User: The target is a NIPSNAP domain-containing protein from Paenibacillus, possibly just one domain of it: MNKVFVEYRIDGEAREDYLQFMQSMGEGARFELYEGTDQPNLFVELWSGLDKEGYLRLKEERLNEETGPWAKLNGMVSGGKDKVHIWHFQKVR

The starting binder is a nanobody, numbered sequentially along its chain: QVQLQESGGGLVQAGGSLRLSCAVSGSGFYLHFTDWYRQAPGKQRELVASLSRRGYAIYADSVKGRFTITRDNAKNTVYLQMNSLKPEDTAVYYCHAEVSKTGYYRDAESYWGQGTQVTVSS

Modelled complex:
Amino acid sequence: MNKVFVEYRIDGEAREDYLQFMQSMGEGARFELYEGTDQPNLFVELWSGLDKEGYLRLKEERLNEETGPWAKLNGMVSGGKDKVHIWHFQKVR
Amino acid sequence: QVQLQESGGGLVQAGGSLRLSCAVSGSGFYLHFTDWYRQAPGKQRELVASLSRRGYAIYADSVKGRFTITRDNAKNTVYLQMNSLKPEDTAVYYCHAEVSKTGYYRDAESYWGQGTQVTVSS
């Protein structure tokens, strides 16, 4: 099963707005959300069940759309959308 | 019923300033984001600035350092202060809000103003 990891650091002043935004962002969302245990405000979304086409569509939505919720999320990221890192991983074992 | 009313657009010379206002009327709702978008002729509508419920401000790169979004909570009014205006800022500016009755963003609905023209002459 393939996974997509989306990693970014949230500006500390945006933390509470970010958490409320992500909590409200579609229950039953297709990803789990993690925060670094010794890296505050470093977040990872873990998306399951995306093939290569799904990954490329997600990447396009997250990085290239100028309207909607992802543009707002990117505005809360330290360093902006250029610091939103997205990778598609295949399970090895 | 939520309604948005923009004001403050107009014609201004390059290097000048304008302040846009957006009054949000109605009751019994939670205001999750209040935003300014703009659309130039032949271009897609783009986010200019956004103000979150807790007051975190987000700006498009093209306006950072020149535009400031603020809110007067007593008046339920959002402002966009636009300084050092450039001809490239010429567009129809739209107020936008994401609003819910439940307080949960997943229940939020979008509301748009009718737009106000900003024209920056060289």

How does it sit?

Advisor: It lies against a largely helical surface. In CDR2, the binder's Ser52, Arg54 and Tyr56 cover the target's Asp11 to Asp17 stretch. Binder Asp35 and Glu98 form salt bridges with target Lys72, while Phe33 rests on that lysine and target Phe21. From CDR3, Tyr105 and Arg106 reach toward target Ser24 and Glu27. All structures and binding effects here are computed, not measured.

User: Binder Tyr56 hydrogen-bonds to target Asp11, and Tyr105 lies on target Phe21 and Ser24. I'm worried Y56D+Y105D might wreck binding. Should I be?

Advisor: Yes, binding is predicted to worsen sharply, with no reliable pose. Losing both rings probably strips away packing while adding negative charge near an acidic surface. The start remains the incumbent, our best design so far.

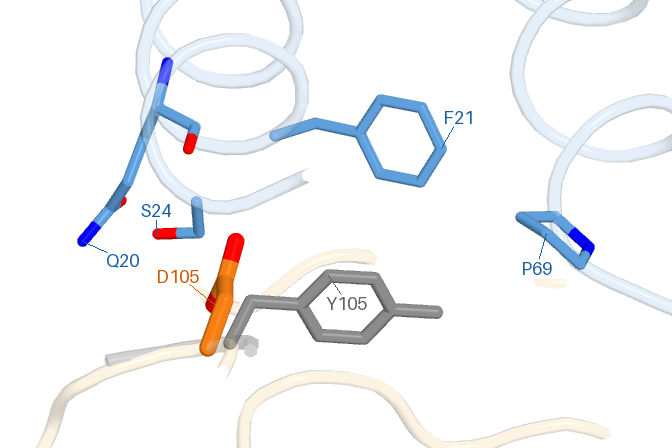
Y105D is overlaid on the earlier pose near target Phe21 and Ser24, with the old side chain gray, the new one orange and target residues blue. Each close-up shows one of several predicted models, with close polar atoms joined by dashes; the description keeps to bonds found in a majority of the models.

User: Binder Ser50 grazes target Lys72, Arg53 grazes Asp17 and Gln20, and Ile58 rests on Lys72 and Gly75. Tag S50W+R53T+I58T: better, worse or tie.

Advisor: Much worse, by prediction, and no convincing pose emerges. Tryptophan may crowd Lys72, but any of these substitutions could be responsible.

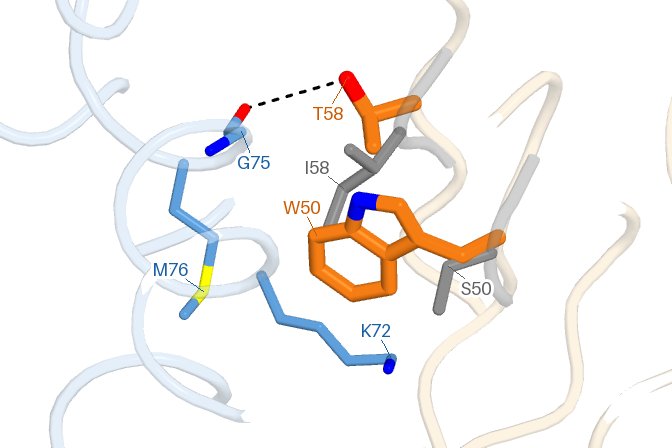
I58T and S50W are shown with target Lys72, Gly75 and Met76.

User: Binder Arg54 lies against target Glu16 and Asp17, and Glu98 pairs with Lys72. Would R54G+E98D be a gain or a loss?

Advisor: Neither, in the predictions, so the incumbent stays. Gly54 keeps the backbone hydrogen bond to Asp17, and Asp98 keeps the salt bridge, though binder Arg106 loses its own with Glu27. The Arg54 side chain seems dispensable here.

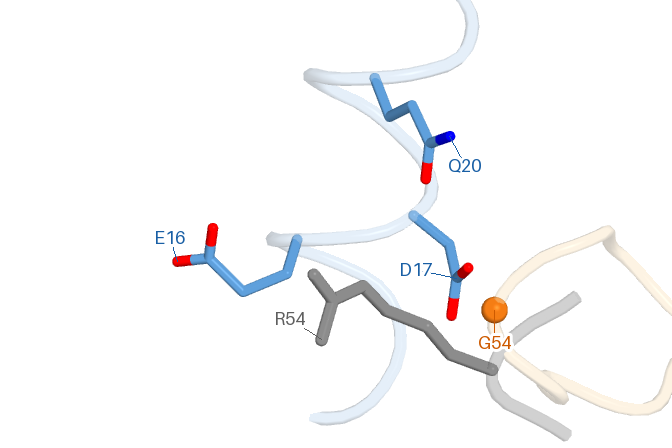
R54G is shown with target Glu16, Asp17 and Gln20.

User: Binder Gly55 skims target Asp17, and Tyr104 skims Ser24. Should I worry about G55R+Y104W?

Advisor: No, it seems to leave predicted binding alone, and the incumbent stands. Arg55 finds no lasting contact, Trp104 only brushes target Gln23 and Ser24, and the Arg106 salt bridge again disappears. Both positions look peripheral in this pose.

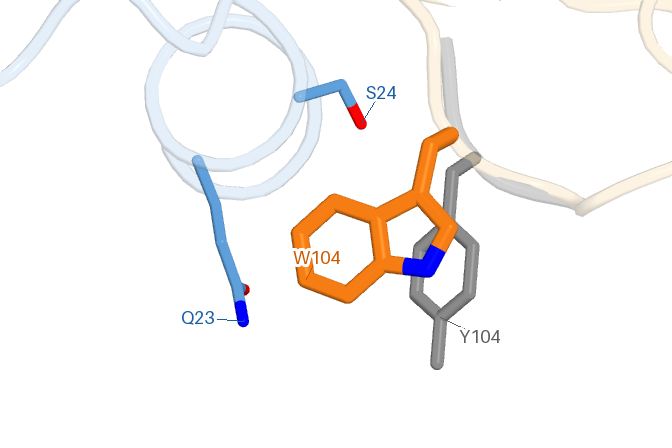
Y104W is shown with target Gln23 and Ser24.

User: Binder Ile58 and Glu98 both touch target Lys72. Is I58V+E98R better, worse or a tie?

Advisor: Worse, as modelled, with an uncertain pose. Arginine puts a positive charge where Lys72 had an acidic partner, so repulsion is plausible, though valine may contribute.

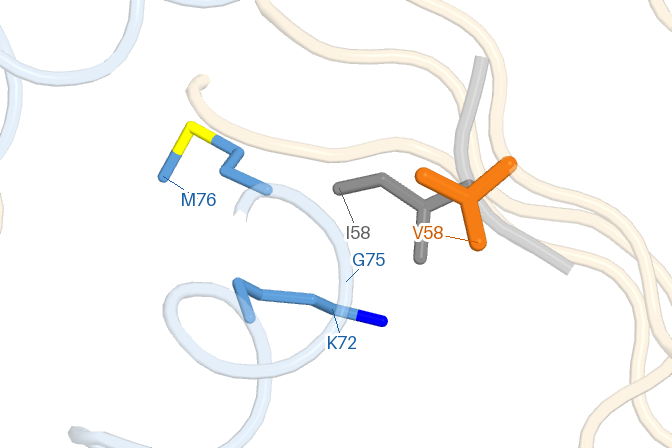
I58V is shown with target Lys72, Gly75 and Met76.

User: E98D+Y104N shortens the binder's acid at target Lys72 and replaces the ring grazing Ser24. Gain or loss?

Advisor: A predicted gain, and it becomes the incumbent. Asp98 holds the salt bridge, Asn104 has no steady contact, and binder framework residue Leu47 now meets target Ala71. The shorter acid may let the nanobody settle differently, but E98D also appeared in a tie, so it cannot take sole credit.

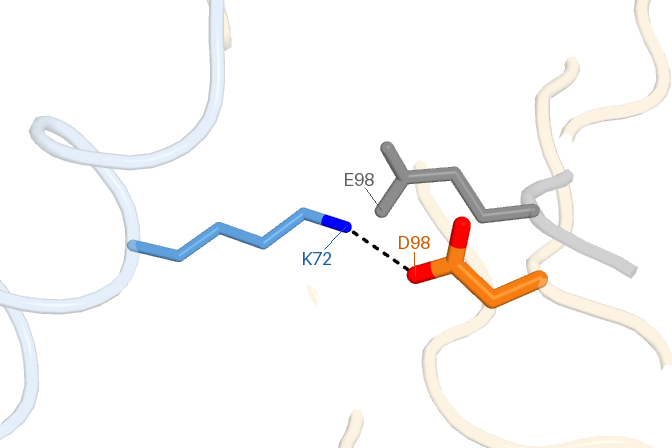
E98D is shown with target Lys72.

User: Binder Phe33 now touches target Phe21, Lys72 and Met76, while Asp98 pairs with Lys72. Might F33K+D98I wreck binding?

Advisor: Yes, a large drop is predicted, without a dependable pose. Lys72 loses an acidic partner and gains a positive neighbour, and a hydrophobic patch loses its aromatic cover. Either could hurt.

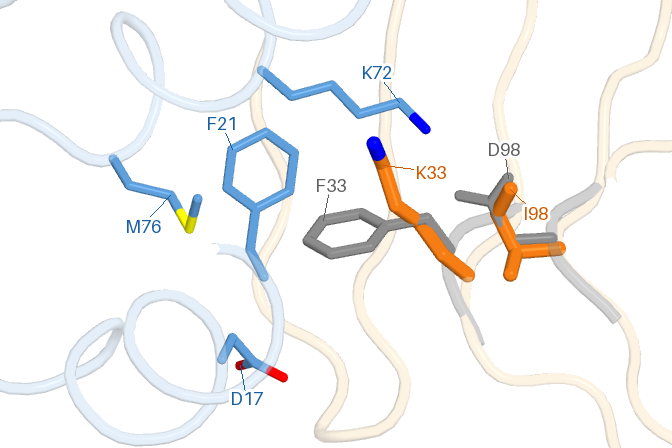
F33K and D98I are overlaid on the earlier pose near target Phe21, Lys72 and Met76.

User: Binder Tyr56 covers target Asp11, Glu13, Ala14 and Met76, while Arg106 only brushes Gln23, Ser24 and Glu27. Tag Y56D+R106Q: better, worse or tie.

Advisor: Far worse in the predictions, and the pose is unresolved. Both variants containing Y56D fare badly, which suggests that a short acid near Asp11 and Glu13 is a poor replacement for the ring.

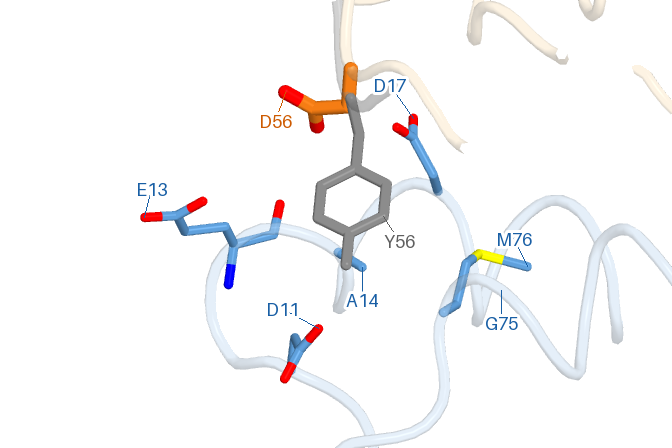
Y56D is shown with target Asp11, Glu13, Ala14 and Met76.

User: Binder Asp35 forms a salt bridge with target Lys72, and Ile58 contacts Lys72, Gly75 and Met76. Would D35S+I58S be a gain or a loss?

Advisor: A computed gain, giving a new incumbent. Ser35 only grazes Lys72, and Ser58 sits on Gly75. Binder Tyr37 gains a hydrogen bond to the backbone of target Glu66 and packing on Thr67, while an awkward approach between binder Glu46 and Glu66 disappears. Smaller side chains may let the framework seat better, with Asp98 still there to balance the lysine.

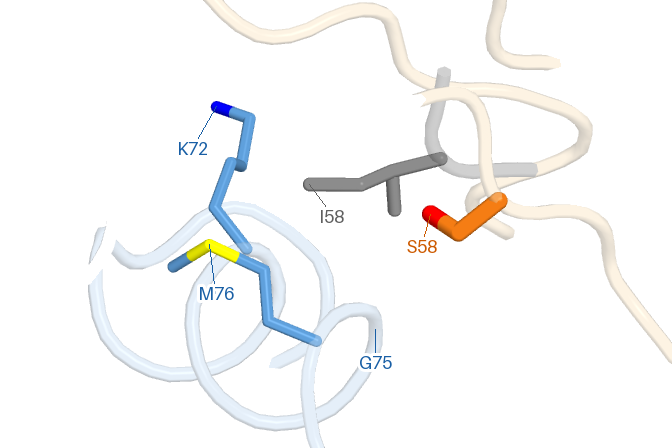
I58S is shown with target Lys72, Gly75 and Met76.

User: Binder Ser58 sits on target Gly75, and His96 lightly touches Lys72. I'm worried about S58T+H96M. Should I be?

Advisor: Yes, predicted binding falls steeply. Thr58 still meets Gly75 and Met96 still brushes Lys72, so the contacts don't explain it.

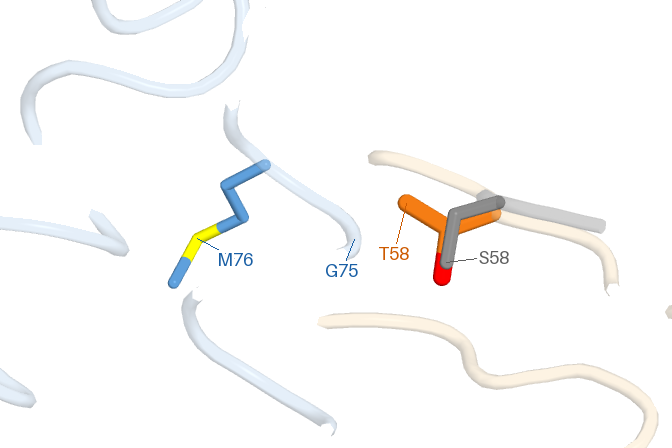
S58T is shown with target Gly75 and Met76.

User: Binder Ser50 just reaches target Lys72, and Val99 has no steady contact. Better, worse or tie for S50Y+V99R?

Advisor: Better, by prediction, and it takes over as incumbent. Tyr50 lies against Lys72 and Gly75 and hydrogen-bonds to the backbone of Lys72 and Met76. Binder Tyr37 now bonds to Lys72, and Tyr56 and Ser58 to the Gly75 backbone. This network is a plausible cause, although Arg99, still without a steady contact, could help indirectly.

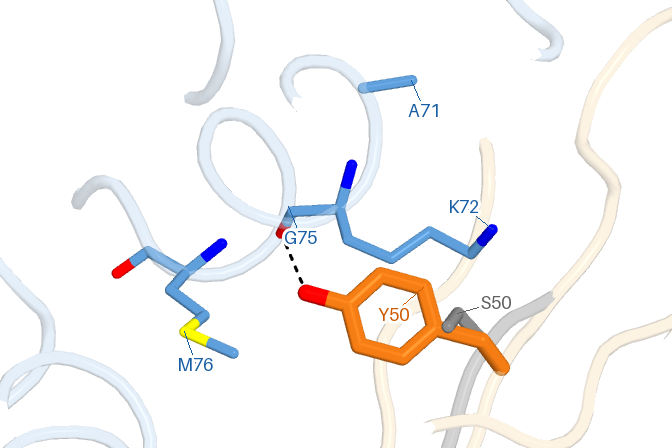
S50Y is shown with target Ala71, Lys72, Gly75 and Met76.

User: Binder Arg54 rests on target Glu16 and Asp17, and Ser58 bonds to the Gly75 backbone. Is R54Y+S58L a gain or a loss?

Advisor: A heavy predicted loss, with no trustworthy pose. Leucine cannot make serine's side-chain hydrogen bond and may crowd the helix, but Tyr54 could also be at fault.

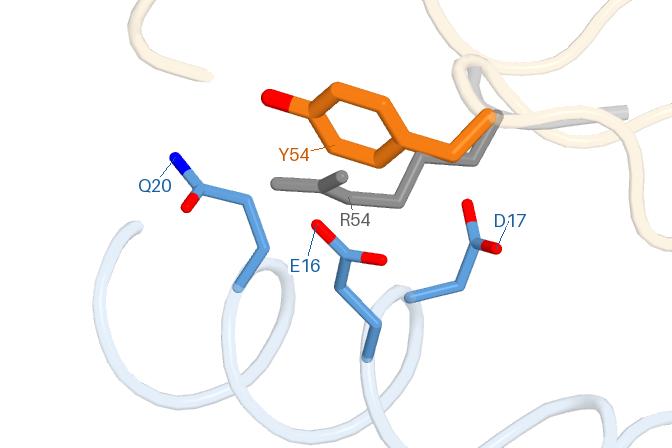
R54Y is shown with target Glu16, Asp17 and Gln20.

User: Binder Tyr56 bonds to target Asp11 and Gly75, and Gly103 skims Gln20. Should Y56R+G103L worry me?

Advisor: Yes, binding is expected to suffer badly. Arg56 keeps Ala14 and the Gly75 bond but loses Asp11, Glu13 and Met76, while Leu103 merely brushes Ser24. Binder Arg53 gains a bond to Gln20, but Arg54 loses its bond to Asp17. With neither charge faring well at 56, the ring's shape probably matters.

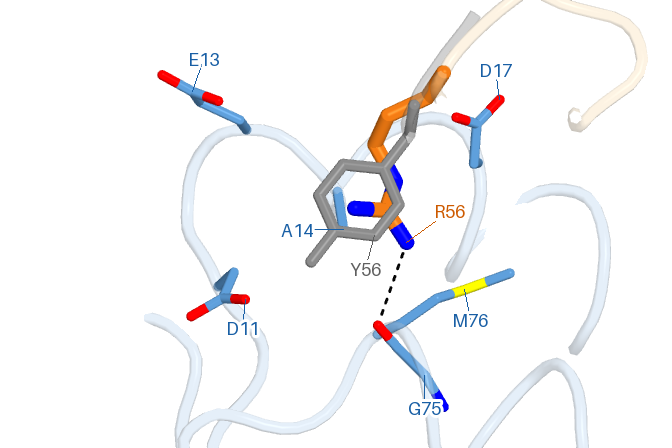
Y56R is shown with target Asp11, Glu13, Ala14, Gly75 and Met76.

User: Binder Phe33 spans target Phe21, Lys72 and Met76, and Arg54 contacts Glu16 and Asp17. Tag F33W+R54K: better, worse or tie.

Advisor: Much worse, as computed. Lys54 keeps the old contacts and adds a salt bridge with Glu16, but Trp33 loses Met76, and binder Arg106 leaves Ser24. Since even glycine appeared tolerable at 54, the larger ring at 33 is the likelier problem.

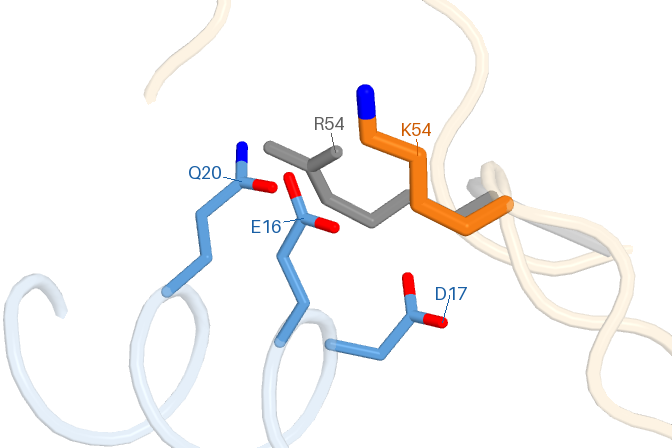
R54K is shown with target Glu16, Asp17 and Gln20.

User: Binder Tyr50 and Ser58 bond to the target backbone around Gly75, and Arg106 touches Ser24, Met25 and Glu27, near Arg30. Gain or loss for Y50H+S58N+R106K?

Advisor: A large predicted loss. His50 and Asn58 still touch the helix, but their backbone bonds vanish, as do binder Tyr37's bond to Lys72 and Tyr56's to Gly75. Lys106 forms a salt bridge with Glu27, apparently too little to offset the dismantled network.

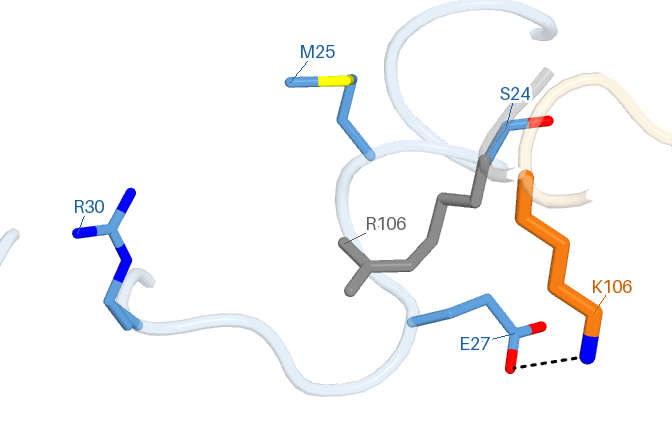
R106K is shown with target Ser24, Met25, Glu27 and Arg30.

User: Binder Leu31 and His32 make no steady contact, while Tyr50 bonds to the backbone of target Lys72 and Met76. Could L31I+H32L+Y50N wreck binding?

Advisor: No, it is predicted to enhance it, and becomes the incumbent. Asn50 simply rests on Lys72, and the Tyr50 network dissolves. This time, however, binder Ser35 and His96 gain hydrogen bonds to Lys72, and Tyr105 regains target Gln20. Those replacements may compensate. Ile31 and Leu32 still make no steady contact but might reshape CDR1, so credit remains uncertain.

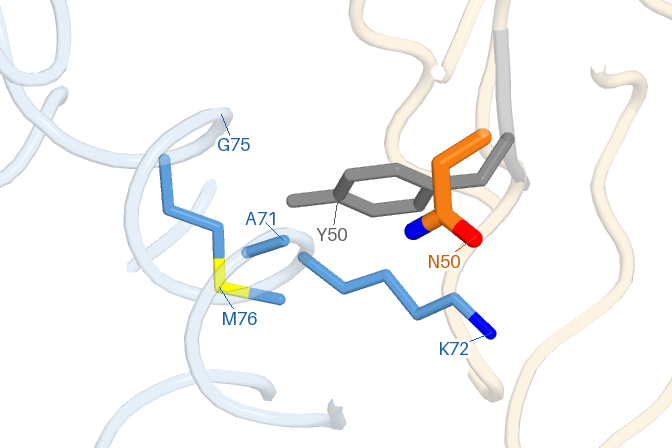
Y50N is shown with target Ala71, Lys72, Gly75 and Met76.

User: Binder Asn50 touches target Lys72, and the Arg53 backbone bonds to Asp17. Is N50K+R53E better, worse or a tie?

Advisor: Far worse, by prediction, with no credible pose. Each substitution probably sets like charges together: lysine beside Lys72 and glutamate near Asp17.

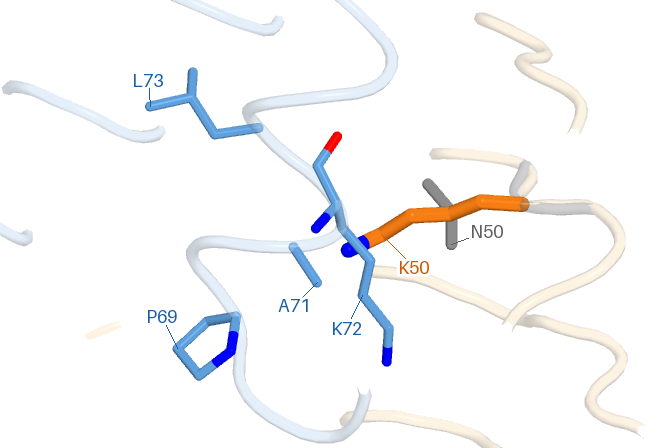
N50K is overlaid on the earlier pose near target Ala71 and Lys72.

User: Binder Ser35 hydrogen-bonds to target Lys72, and Gly55 grazes Asp17. Would S35K+G55N be a gain or a loss?

Advisor: A severe modelled loss, and no pose is dependable. Lys35 probably crowds and repels Lys72. Asn55 is less suspect, since arginine there appeared in a tie.

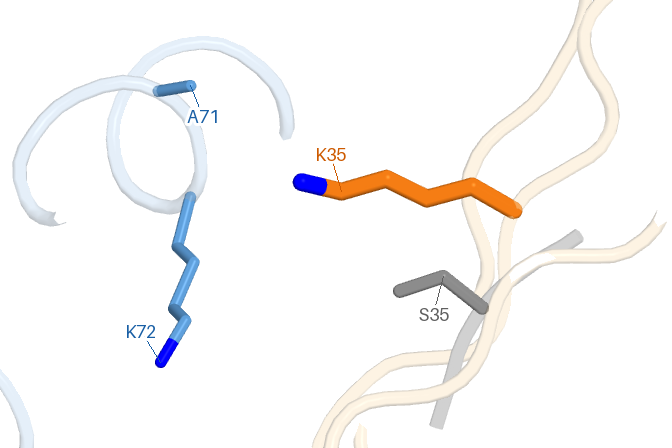
S35K is shown with target Ala71 and Lys72.

User: Which design comes out on top?

Advisor: The incumbent carrying L31I+H32L+D35S+S50N+I58S+E98D+V99R+Y104N. It has a confidently modelled interface and is predicted to bind far better than the start.

Its sequence is: QVQLQESGGGLVQAGGSLRLSCAVSGSGFYILFTSWYRQAPGKQRELVANLSRRGYASYADSVKGRFTITRDNAKNTVYLQMNSLKPEDTAVYYCHADRSKTGNYRDAESYWGQGTQVTVSS

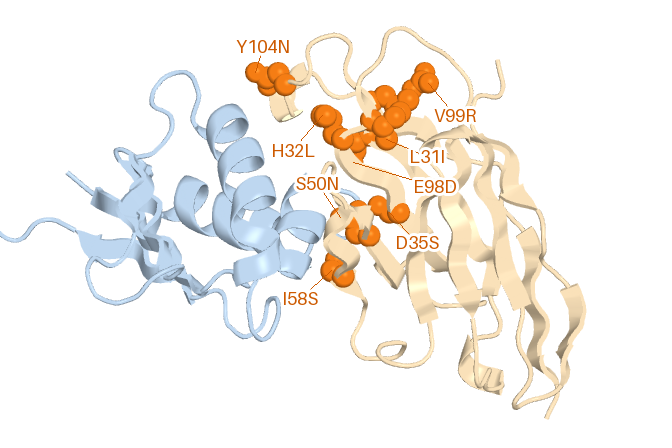
The whole final complex shows the target in pale blue and the binder in pale orange, with side chains that differ from the start as orange spheres.

User: So what does this target want from a binder?

Advisor: The predictions favor building around target Lys72, with an acid at binder position 98 and hydrogen-bonding partners at 35 and 96. Position 50 accommodates asparagine or tyrosine, though variants with tryptophan, histidine or lysine there fare poorly. Serine is favored at 58, against target Gly75.

They also favor keeping the binder's aromatic residues: Phe33 on target Phe21 and Met76, Tyr56 between Asp11 and Met76, and Tyr105 along Gln20, Phe21 and Ser24. Binder Ser52 and the backbone of 53 and 54 hold target Asp17, while framework Tyr37 and Leu47 engage the target around Glu66 and Ala71.

The things to avoid appear to be positive charge beside Lys72, charged replacements for those rings, and extra bulk at 33 or 58. A new salt bridge at the rim does not ensure better predicted binding. Because the substitutions always come in combinations, each of these preferences is an inference.